User: Which surface of the anaerobic ribonucleoside-triphosphate reductase activating protein does this nanobody cover?

Target: MNILEVKNFDVVNGPGIRMSIWTAGCTNACKGCWSPHTWNPDQGQPLNEVMPDILKAVQNEHVEGISILGGDPFMGLMNSGDISILNLLNVLARYGKPIWVWTGYTFEQLVSKCEGDKFALEALSLIEVLVDGRFVESKKDMKLKWRGSSNQRVLDMAKSLVYGRPIVHVAYQ

Starting nanobody: QVQLQESGGGLVQAGGSLRLSCAASGSTISDYLVGWYRQAPGKQREFVAISTVLGDVYAGSVKGRFTISRDNAKNTVYLQMNSLEPEDTAVYYCNVREFDTRYWGQGTQVTVSA

Co-folded model of the target and the binder:
């Protein structure tokens, strides 16, 4: 997993002041995508080389949460079984700050991956909010919070895992 | 506000077993994601287990030895720990999660002697 950028104080990608981590690589190539520069998985720096910067940023007392986005943070896990996203989530969960992840995969697709291997379930269990679904230009809506098209969902992951189904966050329906 | 109280820790020899309990009060935990974390001396708190309806999730270091369960009628979370090793020595915390909010217990000490 390569990291394009770590923003120490992001006020636009999730509620409050967040550290945001921008991952490289996306296979969805959505028409009208907001971040096509993130599609190349070979851009940026290896996660292990960026990890010291991530750990310094997450410990700042003014950082209220963590946002993971960019290309698709789940691409490696879903395409090749690369557990880098799980390793990142495990490290970050130690700091007790809420984690939001943006992905073009749906909750249902990620859960289906779990049937023989629990890595996707473990990753989902460490996330407070999943913004799931690919951007679909024909469903674009500039009034939506945290997502670009009406097919995408802002999921309450704790409730979704309690009930075993996608539960949309009450504030973002 | 949910309040959490862990119990069942203690001193045990390597290879032994313990069962931790976490009693919740102030709210029912049936709608909460429940789990166990631990903190060894000089280390950061680490994930141990999380109970979901889709399956239970375990840290690799405890998989096959530890079992999380919950009893919603008793408003209680359990951790059965088998084949304990000295490396399992830590303060064990139960955790419940509602959206962005995490609730922690006070912790219970587990000490595994060689």
């Amino acid at each position: 997993m390569n990291i394009l950028e770590v923003k120490n104080f992001d006020v636009v990608n999730g509620p409050g002041i967040r550290m945001s981590i921008w991952t490289a690589g996306c296979t969805n190539a959505c028409k009208g995508c907001w971040s096509p520069h993130t599609w190349n998985p070979d851009q940026g720096q290896p996660l292990n080389e960026v990890m010291p910067d991530i750990l310094k940023a997450v410990q700042n007392e003014h950082v209220e949460g963590i946002s993971i986005l960019g290309g698709d943070p789940f691409m490696g896990l879903m395409n090749s079984g690369d557990i880098s996203i799980l390793n990142l989530l495990n490290v970050l969960a130690r700091y007790g700050k809420p984690i939001w992840v943006w992905t073009g995969y749906t909750f249902e697709q990620l859960v289906s991956k779990c049937e023989g291997d629990k890595f996707a379930l473990e990753a989902l269990s460490l996330i407070e909010v999943l913004v799931d679904g690919r951007f679909v230009e024909s469903k674009k809506d500039m009034k939506l919070k945290w997502r670009g098209s009406s097919n995408q969902r802002v999921l309450d992951m704790a409730k979704s895992l309690v009930y075993g189904r996608p539960i949309v966050h009450v504030a973002y329906q | 506000q949910v309040q959490l109280q862990e119990s069942g820790g203690g001193l045990v020899q390597a290879g032994g077993s313990l069962r931790l309990s976490c009693a919740a009060s102030g709210s029912t935990i049936s709608d909460y994601l429940v789990g166990w974390y631990r903190q060894a001396p000089g280390k950061q708190r680490e994930f141990v287990a999380i109970s979901t309806v889709l399956g239970d999730v375990y840290a690799g270091s405890v998989k096959g030895r530890f079992t999380i369960s919950r009893d919603n009628a008793k408003n209680t979370v359990y951790l059965q720990m088998n084949s304990l090793e000295p490396e399992d020595t830590a303060v064990y915390y139960c955790n419940v999660r509602e959206f962005d909010t995490r609730y922690w217990g006070q912790g219970t000490q587990v000490t595994v002697s060689a």

Advisor: It covers target helices bearing L121 to S125 and A158 to Y163, plus nearby loop and strand residues such as E128 and D156. Numbering is sequential along each chain, with no antibody scheme. Every effect described here is a computed assessment of a modelled interface, and neither structures nor outcomes are measured.

User: Taking that nanobody as the parent, what does L54H in CDR2 do?

Advisor: It is predicted to impair binding severely. The leucine rests against target V111, L121 and G164, whereas the variant has no reliable placement. A polar ring probably suits this hydrophobic patch poorly.

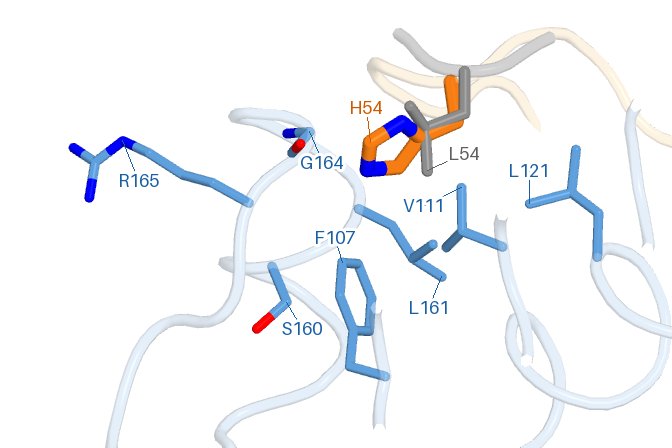
L54H overlaid on the parent's pose near target V111, L121 and G164, with the old side chain gray, the new one orange and target residues blue. Each close-up shows one of several predicted models, with close polar atoms joined by dashes; a bond that most other predictions lack is treated as absent in the text.

User: What about F99A in CDR3?

Advisor: Predicted binding is stronger, and this variant becomes the parent. Phenylalanine touches target V129, D156 and H169. Alanine keeps the H169 contact and forms a backbone hydrogen bond to D156, suggesting that removing the ring lets the main chain approach.

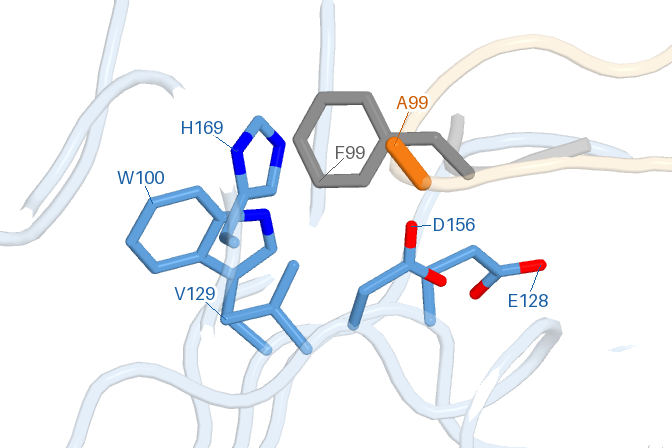
F99A with target V129, D156 and H169.

User: And T52K in CDR2?

Advisor: Predicted affinity falls steeply. Threonine sits against target L161, and with lysine the model cannot place the binder convincingly. A long, charged chain may not fit beside that leucine.

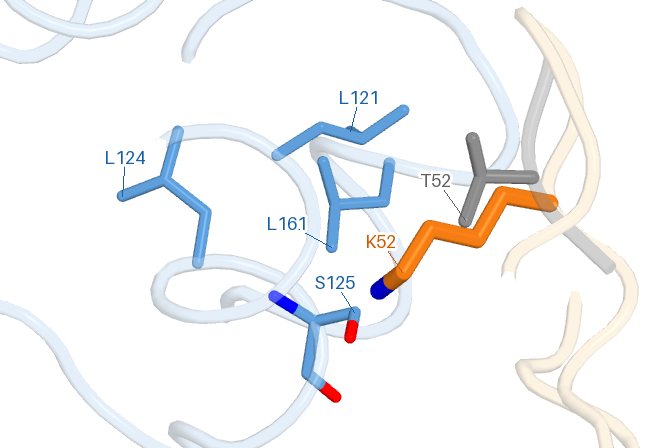
T52K overlaid on the parent's pose near target S125 and L161.

User: What happens with A99G?

Advisor: Predicted affinity rises, so glycine is carried forward. The backbone bond to target D156 survives, the H169 contact goes, and binder E98 now meets target K159. Glycine's flexibility may help the loop settle.

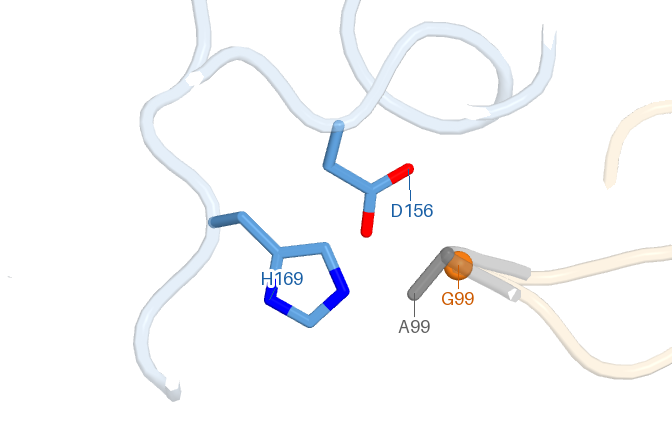
A99G with target D156 and H169.

User: How does R102H in CDR3 fare?

Advisor: It is predicted to improve binding and joins the parent. A salt bridge to target E128 becomes a hydrogen bond, while binder D31 gains packing against target Y163 and binder R97 against target A158. The shorter side chain may let the whole interface seat better.

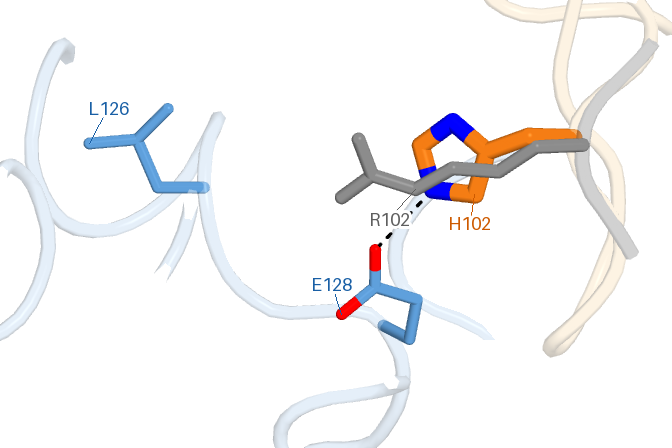
R102H with target L126 and E128.

User: What does G99Y do?

Advisor: This variant is expected to be a much weaker binder. Tyrosine lies against target D156 and H169, but the backbone bond to D156 disappears, as does neighboring binder D100's bond to target Y172. Like phenylalanine, it seems to hold the loop away.

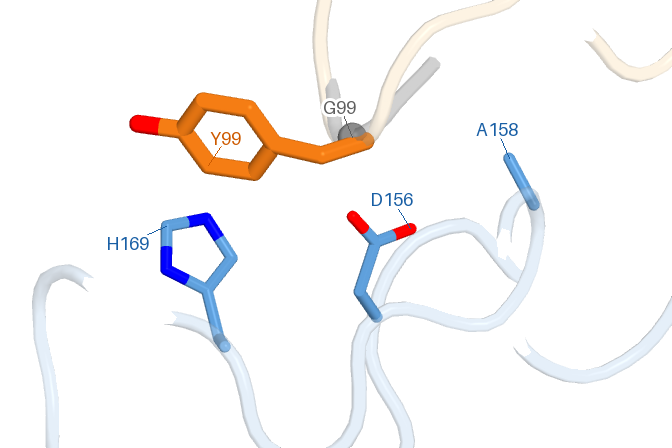
G99Y with target D156, A158 and H169.

User: And D100M, also in CDR3?

Advisor: Predicted binding is far weaker. In the parent, aspartate touches target P98 and hydrogen-bonds to target W100 and Y172. Methionine nestles among target P98, W100, V129 and H169 without those bonds, and binder L33, F47 and I50 lose contacts. Nonpolar packing appears to be a poor replacement.

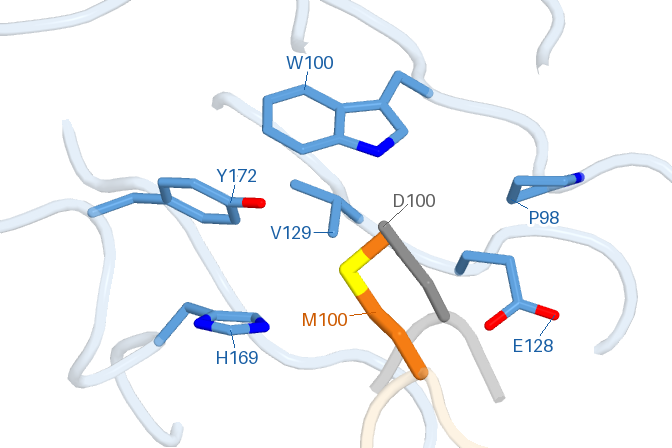
D100M with target P98, W100, V129, H169 and Y172.

User: What about D31S in CDR1?

Advisor: Predicted affinity is about the same, so the parent stays. Aspartate's hydrogen bond and packing with target Y163 give way to a backbone bond to target K159, which may compensate.

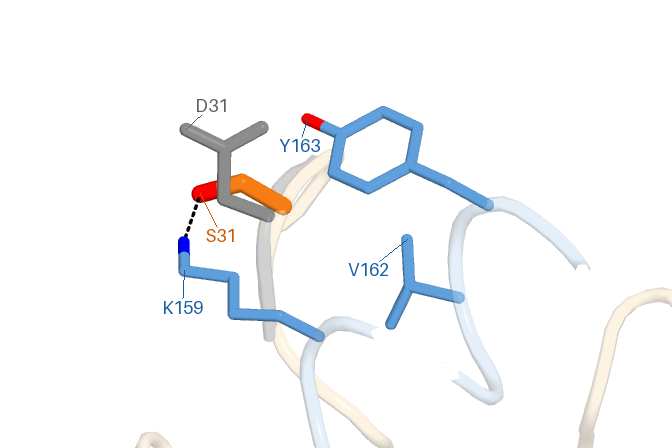
D31S with target K159, V162 and Y163.

User: How does D100N compare with the parent?

Advisor: It is predicted to diminish binding greatly. Asparagine only grazes target W100 and Y172, and binder R97 loses its bond to the target S125 backbone. Since the amide is nearly aspartate's size, the carboxylate's charge and ability to accept hydrogen bonds probably matter.

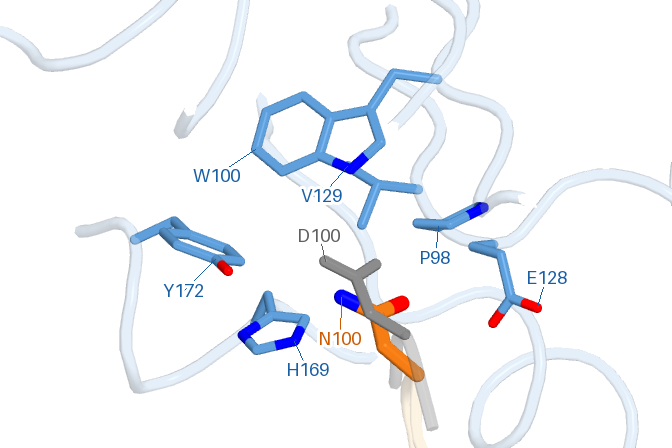
D100N with target W100, E128 and Y172.

User: What is the effect of L33I in CDR1?

Advisor: Predicted affinity drops sharply. Leucine fits against target A158, L161 and V162, while its isomer yields no trustworthy complex. Both are hydrophobic, so branching closer to the backbone may be the problem.

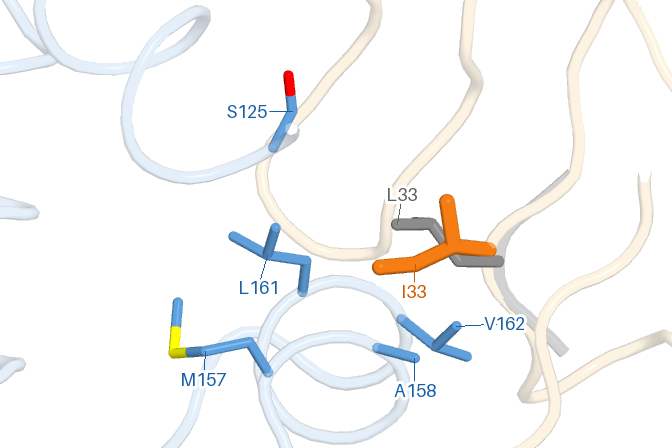
L33I overlaid on the parent's pose near target A158, L161 and V162.

User: And L33F?

Advisor: It too is predicted to impair binding heavily, leaving the binder's position uncertain. The ring may crowd the helix around target L161. Together, the two substitutions suggest a site that selects for leucine's shape.

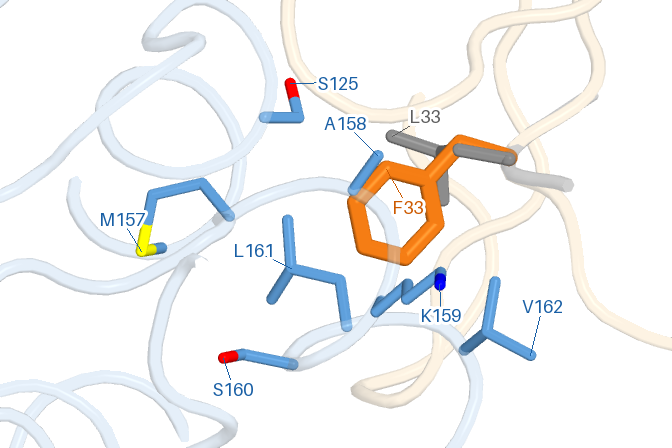
L33F overlaid on the parent's pose near target A158, L161 and V162.

User: What does V53I in CDR2 do?

Advisor: Predicted binding is essentially unchanged, and valine stays. Both residues make a backbone-to-backbone hydrogen bond with target L161 and touch target V162 and Y163, so there seems to be room for the extra carbon.

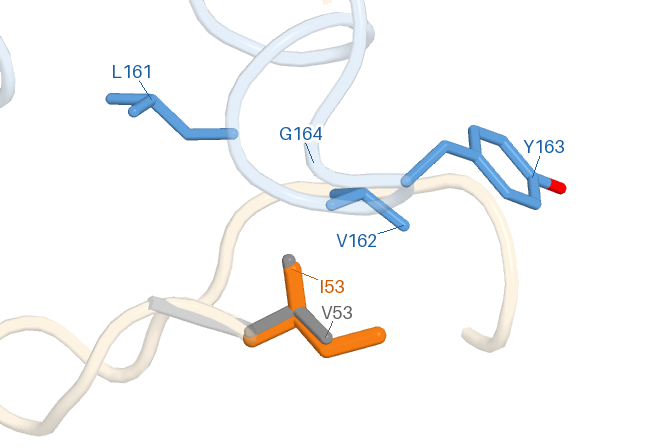
V53I with target L161, V162 and Y163.

User: What about I50K in CDR2?

Advisor: The variant is expected to be a far weaker binder. Isoleucine leans on target S125, and lysine instead hydrogen-bonds to that residue's backbone. However, binder G99 loses its bond to target D156, and binder L33 loses target V162. Accommodating lysine may shift the other loops.

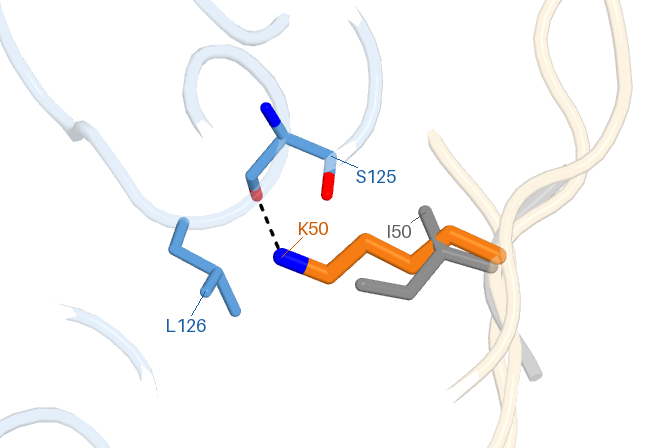
I50K with target S125 and L126.

User: How does D100W fare?

Advisor: Predicted affinity falls a long way. The new tryptophan lies against target E128, giving up the bonds to target W100 and Y172, and binder D31, Q44 and F47 lose contacts. As with methionine and asparagine, the missing carboxylate is a likely cause, perhaps compounded here by bulk.

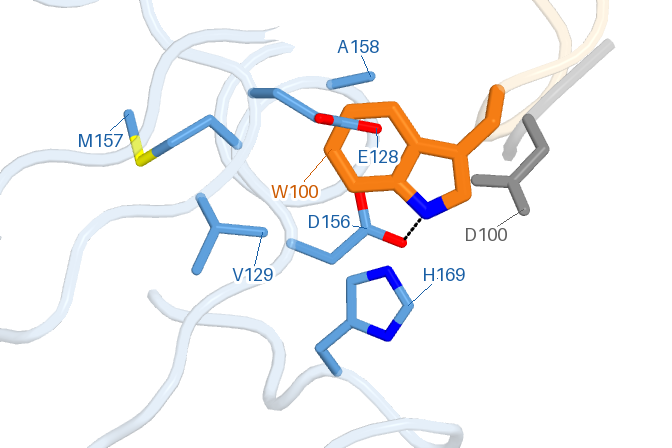
D100W near target E128, V129 and H169, with the parent overlaid on the variant's pose.

User: And R97I in CDR3?

Advisor: Predicted binding is much weaker, with no dependable docking arrangement. Arginine hydrogen-bonds to the backbone of target S125 and I127, forms a salt bridge with target E128 and touches target A158. Isoleucine cannot supply those polar interactions, which probably anchor the loop.

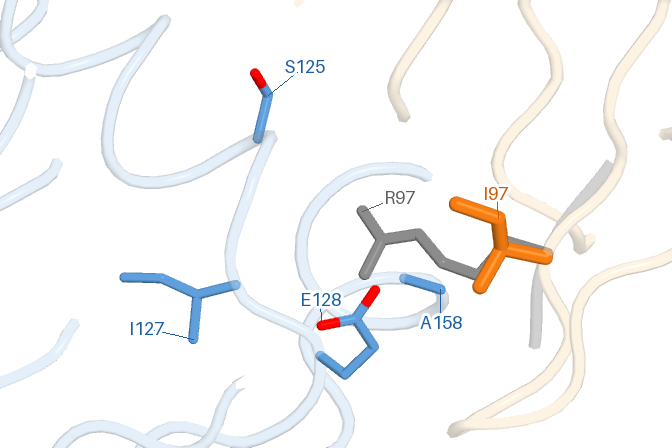
R97I overlaid on the parent's pose near target S125, I127, E128 and A158.

User: What happens with G55N in CDR2?

Advisor: It is predicted to diminish binding drastically, and no credible pose emerges. Glycine only brushes target L121, so contacts do not explain the result. The loop may need a backbone conformation that glycine adopts more easily.

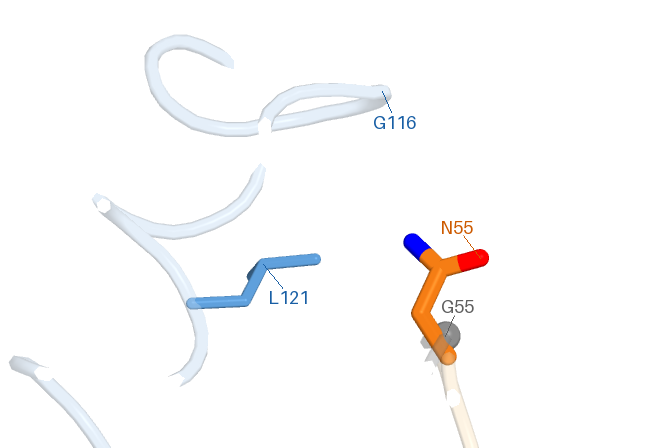
G55N with target G116 and L121.

User: What about D31T?

Advisor: Predicted affinity holds roughly steady, and the parent is retained. Threonine gives up the hydrogen bond to target Y163 and merely skims target K159, V162 and Y163. Alongside serine, this suggests that the bond is dispensable.

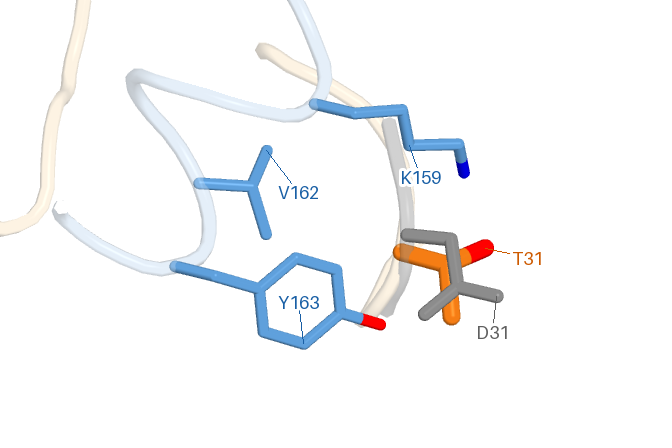
D31T with target K159, V162 and Y163.

User: And R97W?

Advisor: It is predicted to impair binding markedly, and the complex cannot be modelled with confidence. Tryptophan has one hydrogen-bond donor and no charge, so, like isoleucine, it probably cannot replace arginine's network with target S125, I127 and E128.

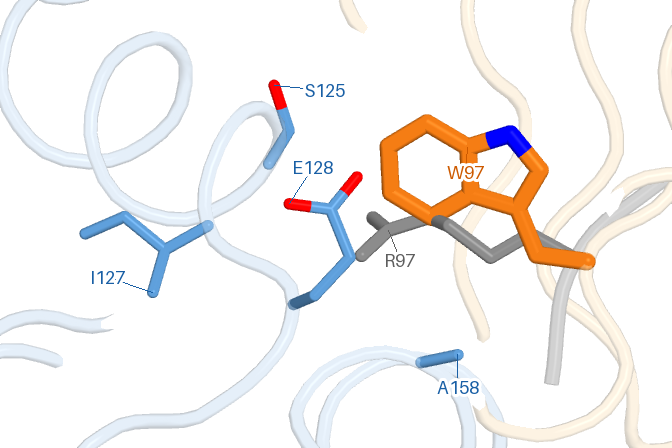
R97W overlaid on the parent's pose near target S125, I127, E128 and A158.

User: Which design comes out best overall?

Advisor: The one carrying F99G+R102H, with the glycine reached through alanine. Its modelled interface is confident, and its predicted binding is far stronger than the starting nanobody's.

Final nanobody: QVQLQESGGGLVQAGGSLRLSCAASGSTISDYLVGWYRQAPGKQREFVAISTVLGDVYAGSVKGRFTISRDNAKNTVYLQMNSLEPEDTAVYYCNVREGDTHYWGQGTQVTVSA

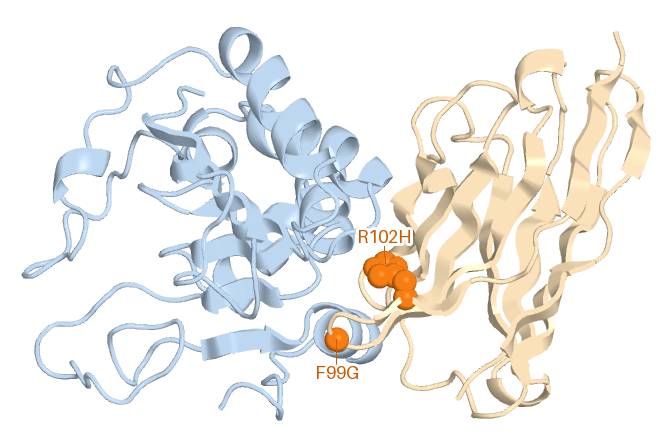
The final complex, with the target pale blue, the binder pale orange and side chains that differ from the start as orange spheres.

User: What does this target want from a binder?

Advisor: The predictions favor a precise polar fit in CDR3. Binder R97 engages target E128 and the S125 and I127 backbone, while binder D100 accepts hydrogen bonds from target W100 and Y172. Binder position 99 does best as glycine, with its backbone bonded to target D156, and position 102 prefers histidine to arginine beside target E128.

Elsewhere, they favor closely fitting, mostly nonpolar side chains: binder L33 and T52 against the helix bearing target L161, binder L54 against target V111 and L121, and binder I50 against target S125. Binder position 53 accepts valine or isoleucine, and position 31 tolerates aspartate, serine or threonine.

Within the binder, they argue against aromatic rings at 33 or 99, isoleucine at 33, lysine at 50 or 52, histidine at 54, asparagine in place of G55, and giving up the charged groups of R97 or D100.